# Fitting a minibinder to YneQ

How do you cover a protein's oily side chains without stranding the charges and backbone groups between them? This site on YneQ, from Bacillales, poses that problem for a 74-residue minibinder. All structures and binding effects here are predicted, not measured.

Target sequence: MKKMAFGVQREELIAFKKKAEQGEVALLTHYWLDDRFPNSKTVTKAASADIEALKRWGRKYHLPENYIDYGHKDLPHYDLFGDIQLKILEEEGKWDQIDRFHLRGDTE

Starting binder: QMTKEEAKEYIKDYLENSGFFTKEQVEKAIEALESGNKKKFMELVKEALEGEDEYFILAEQEKYLEYLFEEANQ

The two are predicted to dock like this:
Amino acid sequence: MKKMAFGVQREELIAFKKKAEQGEVALLTHYWLDDRFPNSKTVTKAASADIEALKRWGRKYHLPENYIDYGHKDLPHYDLFGDIQLKILEEEGKWDQIDRFHLRGDTE
Amino acid sequence: QMTKEEAKEYIKDYLENSGFFTKEQVEKAIEALESGNKKKFMELVKEALEGEDEYFILAEQEKYLEYLFEEANQ
């Protein structure tokens, strides 16, 4: 089965939400065009409904707690981009997301 | 650099395989894509995606599809 090179699929979004709702830290990479970060075309969300677990996870990577986005009631999350995005995905073993979004600077 | 044909193929693959679009929505969105009707294309995409609980993530995917549409039809 061909894996999509871009974009969030419905099944992976459902799995991401389920894992986060269970209180684990779930990671989902998706395309993101944002003028504040003109060199980033992707972002990785690190989310958990267990806010204390998310904070502990963030401290491991030196992420300020005040960067947590609470705009969605049951899905508090960090938005990870730039150099820290790749580092964290590597340490968390998310090789499929790294490869699918070309985060290591692959020559297409 | 992405070619116009590559952009169209990425859009079609996402419409057909992402799981967010019914068969009818796919057919209508491809028709709008091939005719260069951006307004209709974006209306169809938004209709399919905004009904999901995690739309705040999908709104970004929607923006990327708009970018691809522009690449495909410049």
């Amino acid at each position: 089965m061909k894996k999509m090179a871009f974009g969030v699929q419905r099944e992976e979004l459902i799995a991401f939400k389920k894992k986060a709702e269970q209180g684990e830290v779930a990671l989902l990479t998706h395309y993101w065009l944002d003028d504040r970060f003109p060199n980033s075309k992707t972002v990785t969300k690190a989310a958990s409904a267990d806010i204390e677990a998310l904070k502990r996870w963030g401290r491991k990577y030196h992420l300020p707690e005040n960067y947590i986005d609470y705009g969605h009631k049951d899905l508090p999350h960090y938005d990870l981009f730039g150099d820290i995005q790749l580092k964290i995905l590597e340490e968390e073993g998310k090789w499929d997301q790294i490869d699918r979004f070309h985060l290591r600077g692959d020559t297409e | 650099q992405m070619t116009k044909e590559e952009a169209k193929e990425y859009i079609k693959d996402y419409l057909e395989n992402s799981g967010f679009f019914t068969k009818e929505q796919v057919e209508k969105a491809i028709e709008a894509l091939e005719s260069g009707n951006k307004k209709k294309f974006m209306e169809l995409v938004k209709e399919a995606l905004e009904g999901e609980d995690e739309y705040f993530i999908l709104a970004e995917q929607e923006k990327y599809l708009e970018y691809l549409f522009e690449e495909a039809n410049q």

Each candidate mutates the reference, the best binder so far, and its mutations carry forward only if it becomes the new reference. Residues belong to the binder unless marked as the target's.

## Candidate 1

Would Asp13Glu, Glu52Arg, Tyr64Leu and Leu65Pro make a stronger or weaker binder? Asp13 grazes target Met4, Glu52 pairs with target Arg10, and Tyr64 and Leu65 cover target Phe6.

Far weaker, the prediction says, with no reliable pose. Proline probably disrupts helix 4, and arginine may repel target Arg10.

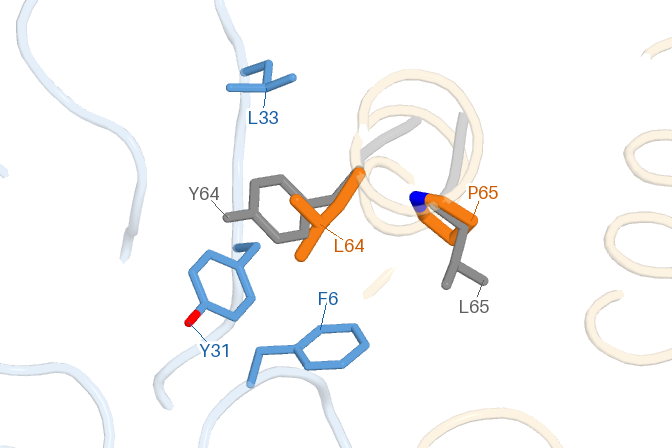
Tyr64Leu and Leu65Pro overlaid on the reference pose near target Phe6, Tyr31 and Leu33, with old side chains gray, new ones orange and target residues blue. Only one of the repeated predictions is pictured each time, with dashes for its possible hydrogen bonds; the discussion ignores those that don't recur across predictions.

## Candidate 2

Are Glu52Gly, Glu60Ile, Leu65Ile and Leu68Lys bad news? Glu52 pairs with target Arg10, Glu60 meets target His30 and Trp32, and both leucines touch target Phe6.

No, the predicted news is neutral. The pose shifts and salt bridges go, but Ile60 meets target Tyr31 and Trp32, while positions 65 and 68 keep their partner. New contacts from Asn17 and Tyr55 may offset the losses.

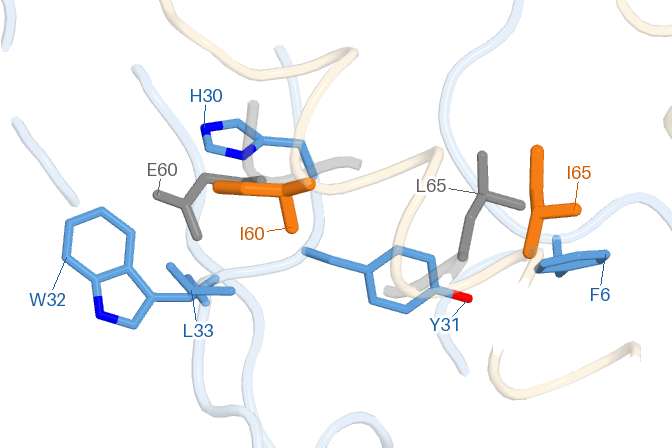
Glu60Ile and Leu65Ile near target Phe6, His30, Tyr31 and Trp32.

## Candidate 3

Is Lys63Arg a downgrade, given that this helix 4 lysine only brushes target Leu33?

No, it is computed to be a lateral move. Arginine keeps the charge and the same faint contact, so the target probably notices little difference.

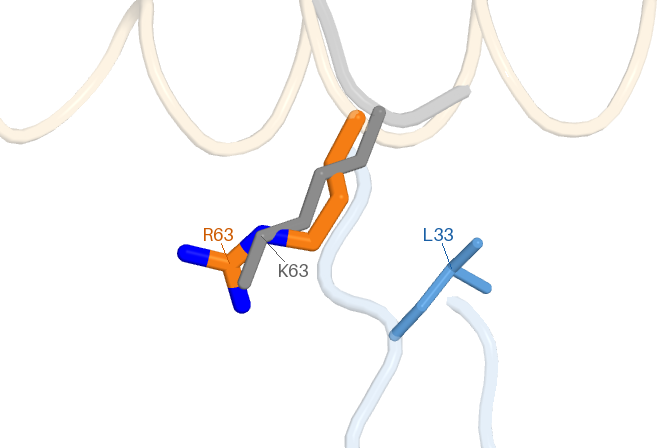
Lys63Arg beside target Leu33.

## Candidate 4

Would Phe56Trp strengthen or weaken binding? This helix 4 ring rests against target Lys45, His72, Leu75 and His77.

Strengthen it, by prediction, and this becomes the reference. Tryptophan keeps those neighbors, and its larger ring plausibly fills the space better. Elsewhere, Asp13 and Gln61 gain hydrogen bonds to the target backbone at Phe6 and Tyr31 respectively, while Tyr14 loses its bond to target Val8.

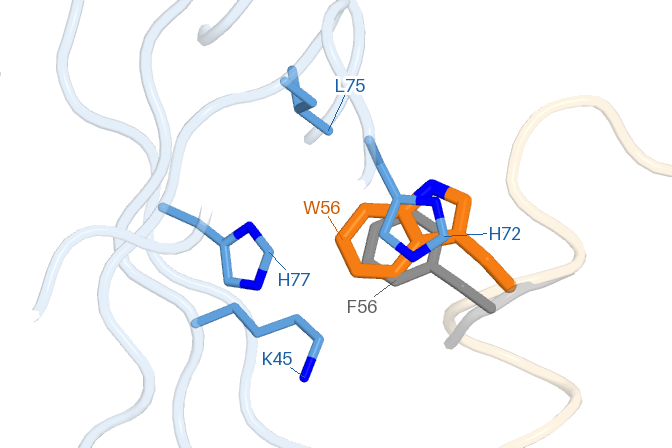
Phe56Trp among target Lys45, His72, Leu75 and His77.

## Candidate 5

Do Phe20Tyr, Asp53Leu, Ile57Val and Gln61Ile spell trouble? Phe20 and Ile57 touch target Leu13, Asp53 pairs with target Lys17, and Gln61 bonds to the target backbone at Val8 and Tyr31.

Yes, predicted binding suffers badly, and no convincing pose emerges. Oily side chains at 53 and 61 cannot make those polar interactions, which may contribute.

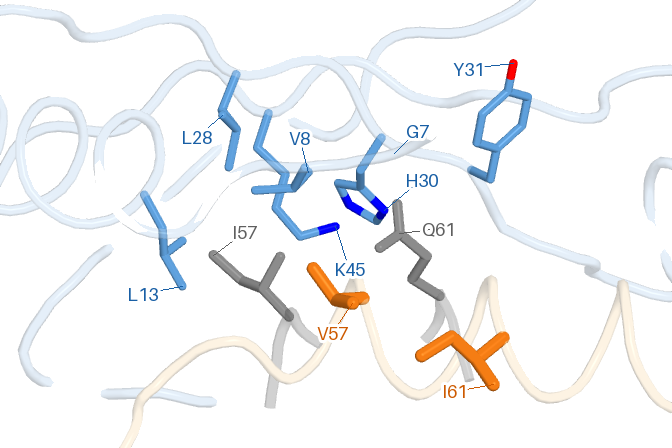
Ile57Val and Gln61Ile overlaid on the reference pose near target Val8, Leu13 and Tyr31.

## Candidate 6

Should Tyr10Ile, Tyr14Asn, Asn17Glu and Gln61Met count as a downgrade? Both helix 1 tyrosines cover target Phe6, Asn17 grazes target Gln9, and Gln61 holds the target backbone.

Yes, a large predicted one. Positions 10 and 14 let go of target Phe6, and Met61 makes only glancing contact. Lost packing and lost hydrogen bonds probably add up.

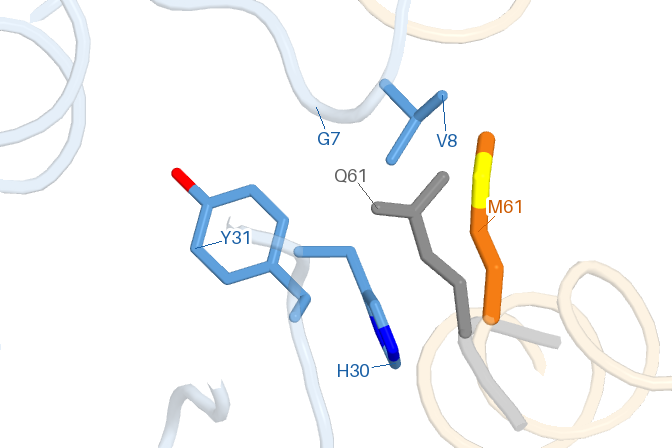
Gln61Met near target Gly7, Val8, His30 and Tyr31.

## Candidate 7

Is binding stronger or weaker with Tyr10Phe, Tyr14Thr, Asp53Glu and Leu58Phe? The tyrosines touch target Phe6, Asp53 pairs with target Lys17, and Leu58 meets target Leu13.

Much weaker, as modelled. Phe10 moves to target Lys3, Thr14 and Phe58 touch target Phe6, and Glu53 keeps the salt bridge. Asp13 loses its hydrogen bond, suggesting that this repacking fits poorly.

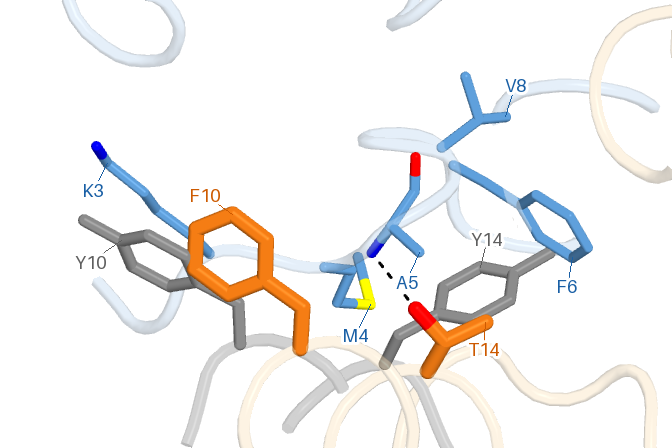
Tyr10Phe and Tyr14Thr near target Lys3, Ala5 and Phe6.

## Candidate 8

Are Glu52Tyr, Asp53Glu, Glu62Ile and Tyr64Phe bad news? Glu52 and Asp53 pair with target Arg10 and Lys17, Glu62 has no steady partner, and Tyr64 spans target Phe6, Tyr31, Trp32 and Lys41.

Yes, computed binding falls sharply. Tyr52 packs without a salt bridge, and Phe64 retains only target Tyr31. Glu53 keeps its bridge but approaches target Glu21, so repulsion may compound the thinner packing.

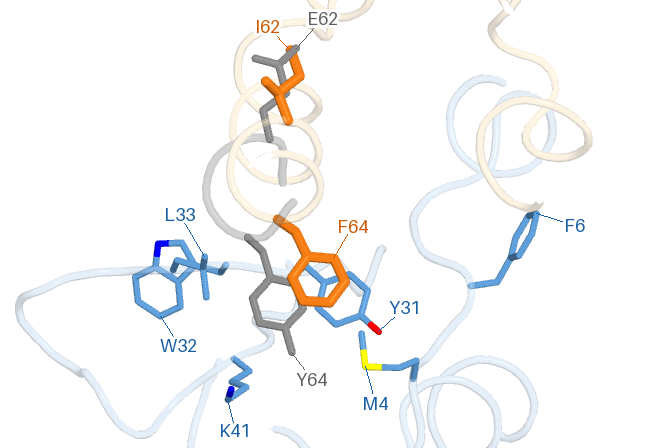
Tyr64Phe and Glu62Ile with target Phe6, Tyr31, Trp32 and Lys41.

## Candidate 9

Is Gly19Trp a step down? This loop glycine hardly reaches target Arg10.

Yes, a long step down in the prediction. Tryptophan touches target Lys3, Met4, Ala5, Gln9 and Arg10, but the pose shifts, breaking Ser18's backbone bond to target Arg10 and pulling Tyr10 and Asp13 off target Phe6. The new contacts seem to displace more valuable ones.

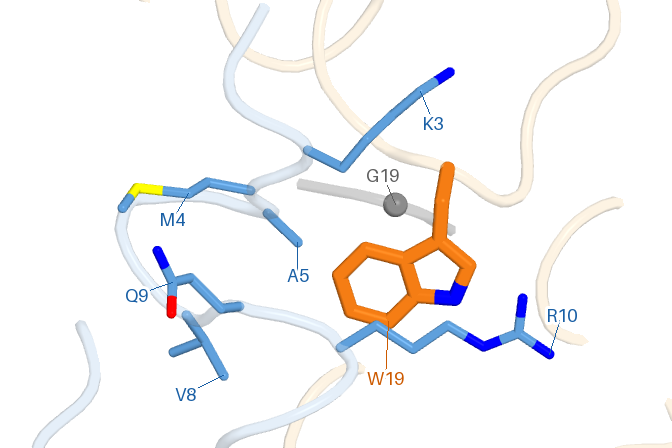
Gly19Trp near target Lys3, Met4, Ala5, Gln9 and Arg10.

## Candidate 10

Would Phe20Glu, Tyr64Phe, Tyr67Gln and Leu68Phe tighten or loosen binding? Phe20 lies against target Gln9, Arg10 and Leu13, while the others cover the target patch around Phe6 and Leu33.

Loosen it greatly, by prediction, leaving the pose uncertain. Trading rings for polar groups at 20 and 67 likely removes useful packing.

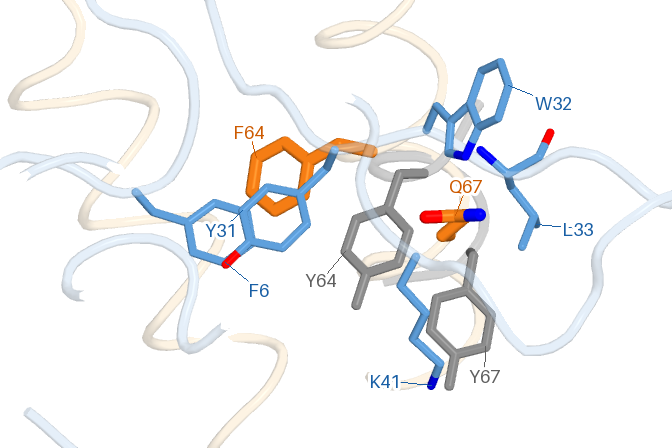
Tyr64Phe and Tyr67Gln overlaid on the reference pose near target Phe6, Tyr31 and Leu33.

## Candidate 11

Do Tyr10Phe, Trp56Phe, Leu58Ile and Gln61Glu hurt? In order, the old residues touch the target at Phe6, the His72 patch, Leu13, and the Val8 and Tyr31 backbone.

Yes, modelled binding suffers heavily. Phe10 leaves target Phe6, and Phe56 retains only target His72. Ile58 and Glu61 preserve their main interactions, making the ring changes the likelier causes.

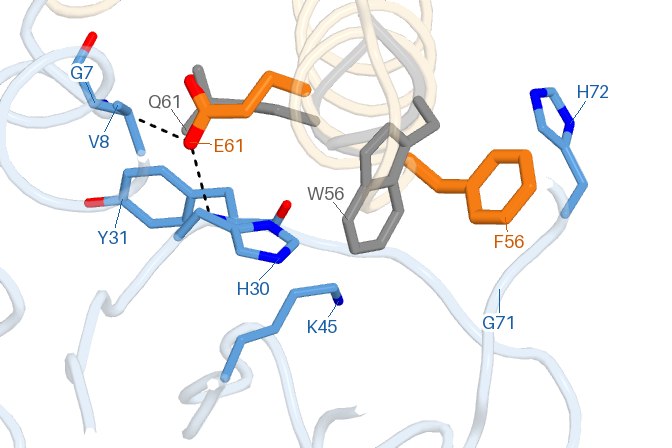
Gln61Glu and Trp56Phe near target Val8, Tyr31, Lys45 and His72.

## Candidate 12

Are Asn17Leu, Leu58Glu, Gln61Val and Tyr64His a downgrade? Asn17 skims target Gln9, Leu58 meets target Leu13, and Gln61 and Tyr64 both touch target Tyr31.

Yes, a severe predicted one, without a dependable pose. A charge beside target Leu13 may be costly, and valine cannot replace glutamine's hydrogen bonds.

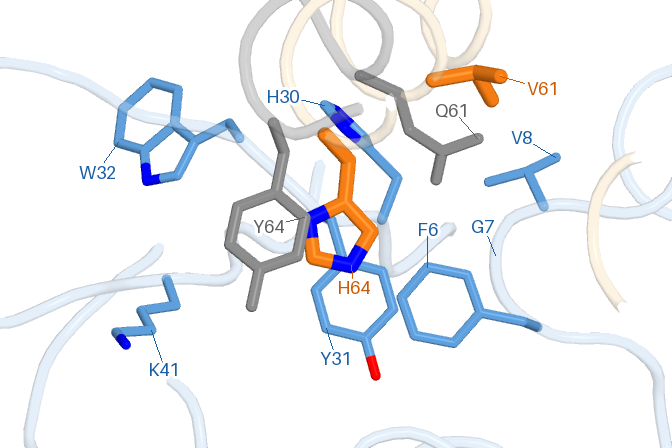
Tyr64His and Gln61Val overlaid on the reference pose near target Phe6, Val8 and Tyr31.

## Candidate 13

Would Gln1Ser, Glu52Gln, Gln61Glu and Tyr64Phe give a stronger or weaker binder? Gln1 has no steady partner, Glu52 pairs with target Arg10, Gln61 holds the target backbone, and Tyr64 covers the target's Phe6 patch.

Stronger, the prediction suggests, and this becomes the reference. Gln52 gives up the salt bridge, but Glu61 keeps the backbone bonds and adds target His30, to which Glu60 now hydrogen-bonds. Phe64 adds target Leu33. A closer fit along helix 4 may explain the gain, though both mutations there also appear in much poorer candidates.

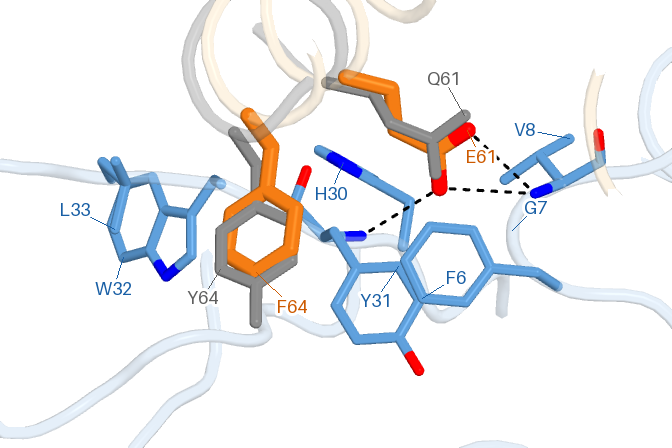
Gln61Glu and Tyr64Phe near target Val8, His30, Tyr31 and Leu33.

## Candidate 14

Are Ser18Ala, Phe20Arg, Leu58Glu and Lys63Arg bad news? Ser18's backbone bonds to target Arg10, Phe20 and Leu58 cover target Leu13, and Lys63 grazes target Leu33.

Yes, expected binding drops steeply, with no trustworthy pose. Charges probably suit the oily target Leu13 poorly, and Arg20 may repel target Arg10.

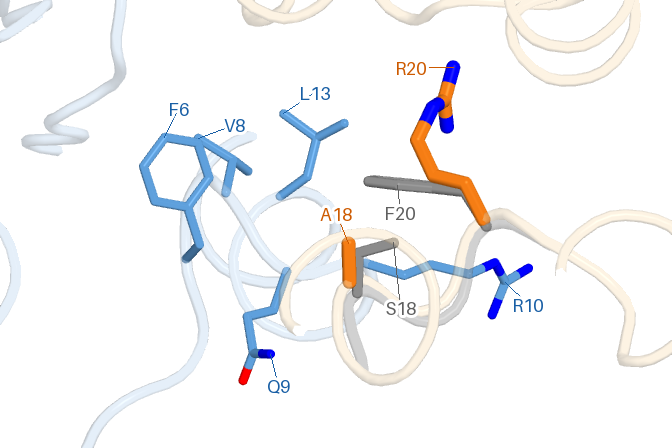
Phe20Arg and Ser18Ala overlaid on the reference pose near target Gln9, Arg10 and Leu13.

## Candidate 15

Should we call Glu54Leu a downgrade? This loop glutamate touches target Leu13 and forms a salt bridge with target Lys17.

No, the predicted move is sideways. Leucine rests against target Leu13, Phe16, Lys17 and Leu75, perhaps balancing the lost bridge and the contacts shed by Phe64 and Tyr67.

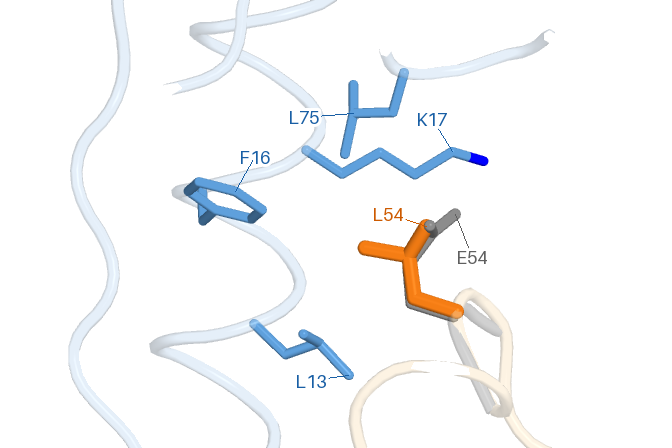
Glu54Leu among target Leu13, Phe16, Lys17 and Leu75.

## Candidate 16

Does Tyr10Met, replacing a ring that leans on target Phe6, strengthen or weaken binding?

It weakens predicted binding. Methionine settles on target Tyr31 instead, and Asn17's backbone loses a hydrogen bond to target Gln9. Leaving target Phe6 is a plausible cost.

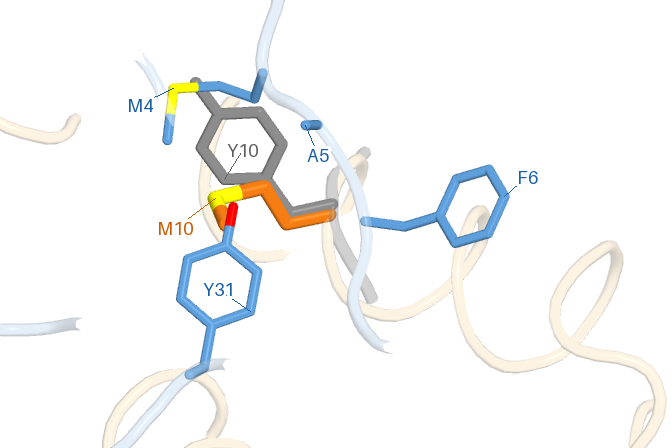
Tyr10Met near target Phe6 and Tyr31.

## Candidate 17

Do Asn17Leu, Asp53Gln, Trp56Ile and Phe64Tyr spell trouble? In order, the old residues engage the target at Gln9, Lys17, the His72 patch and the Phe6 patch.

Yes, computed binding is far poorer, and the pose is unresolved. Losing the large ring at 56 and the charge at 53 may be responsible.

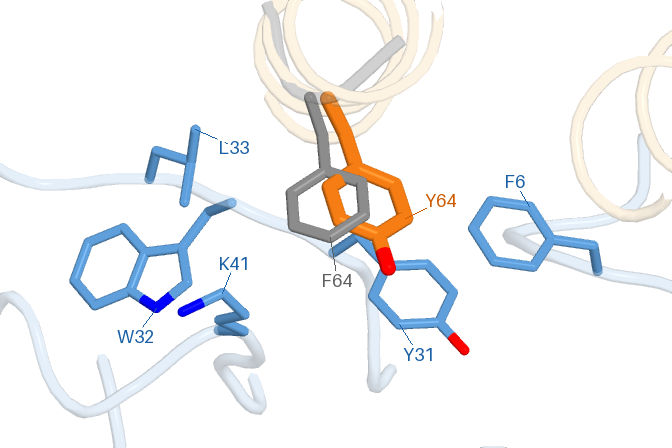
Phe64Tyr overlaid on the reference pose near target Phe6, Tyr31 and Leu33.

## Candidate 18

Are Tyr10Leu, Val26Ala, Glu50Lys and Glu54Leu a downgrade? Tyr10 touches target Phe6, Glu54 meets target Leu13 and Lys17, and Val26 and Glu50, in helices 2 and 3, lack steady target partners.

No, a predicted upgrade, and the new reference. Leu10 stays on target Phe6, while Leu54 adds target Phe16 and Leu75. Since Glu54Leu alone is neutral and positions 26 and 50 still make no lasting contact, the contacts leave the gain unexplained.

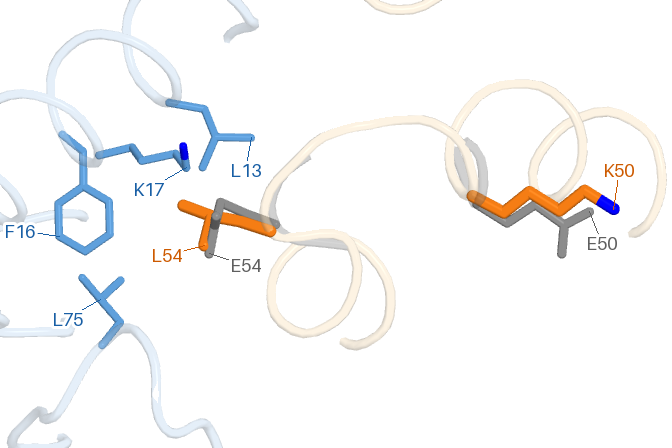
Glu54Leu and Glu50Lys with target Leu13, Phe16, Lys17 and Leu75.

## Candidate 19

Is binding stronger or weaker with Asp13Tyr, Phe20Leu, Leu54Pro and Glu60Gln? Asp13 bonds to the target's Phe6 backbone, Phe20 and Leu54 pack around target Leu13, and Glu60 touches target His30.

Far weaker, as predicted. Gln60 gains hydrogen bonds to target His30 and Lys45, but Tyr13 loses the backbone bond, Leu20 retains only target Arg10, and Pro54 releases target Phe16 and Leu75. Those losses presumably dominate.

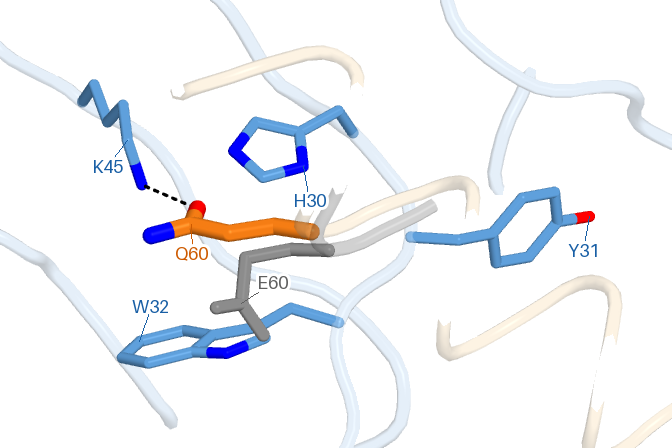
Glu60Gln near target His30, Trp32 and Lys45.

## What does YneQ want from a binder?

Candidate 18 is the overall best, predicted to bind far better than the start. It carries Gln1Ser, Tyr10Leu, Val26Ala, Glu50Lys, Glu52Gln, Glu54Leu, Phe56Trp, Gln61Glu and Tyr64Phe.

Final sequence: SMTKEEAKELIKDYLENSGFFTKEQAEKAIEALESGNKKKFMELVKEALKGQDLYWILAEEEKFLEYLFEEANQ

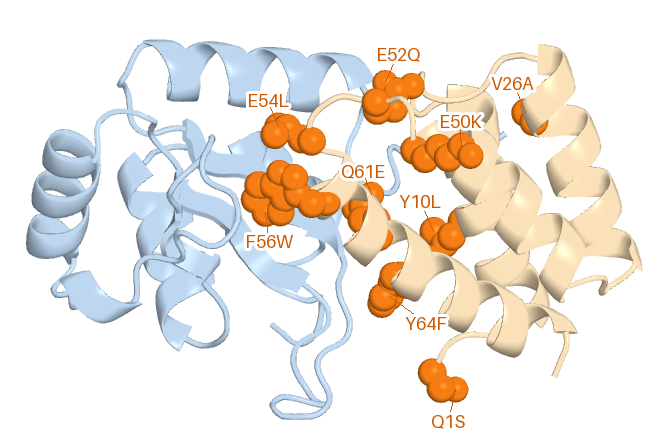
The final complex, with the target pale blue, the binder pale orange and side chains that differ from the start as orange spheres.

The predictions favor tryptophan at 56, against target Lys45, His72, Leu75 and His77; this is the only gain isolated to one mutation. They also favor enclosing target Phe6 with leucine or tyrosine at 10, rings at 14 and 64, and leucine at 68. Around target Leu13 they favor phenylalanine at 20 and leucine at 58, with either leucine or glutamate tolerated at 54. Ile57 and Tyr67 extend the cover to target Leu28 and Leu33 respectively.

The favored polar contacts mostly reach the target backbone, through Asp13, the backbone of Ser18, and glutamate or glutamine at 61. Asp53 keeps its salt bridge to target Lys17, whereas the bridge from 52 appears dispensable.

The predictions disfavor tryptophan in place of Gly19 and methionine at 10. Less certainly, because these mutations come in groups, they argue against replacing Phe20, a charge at 58, an oily side chain at 61 and proline within helix 4.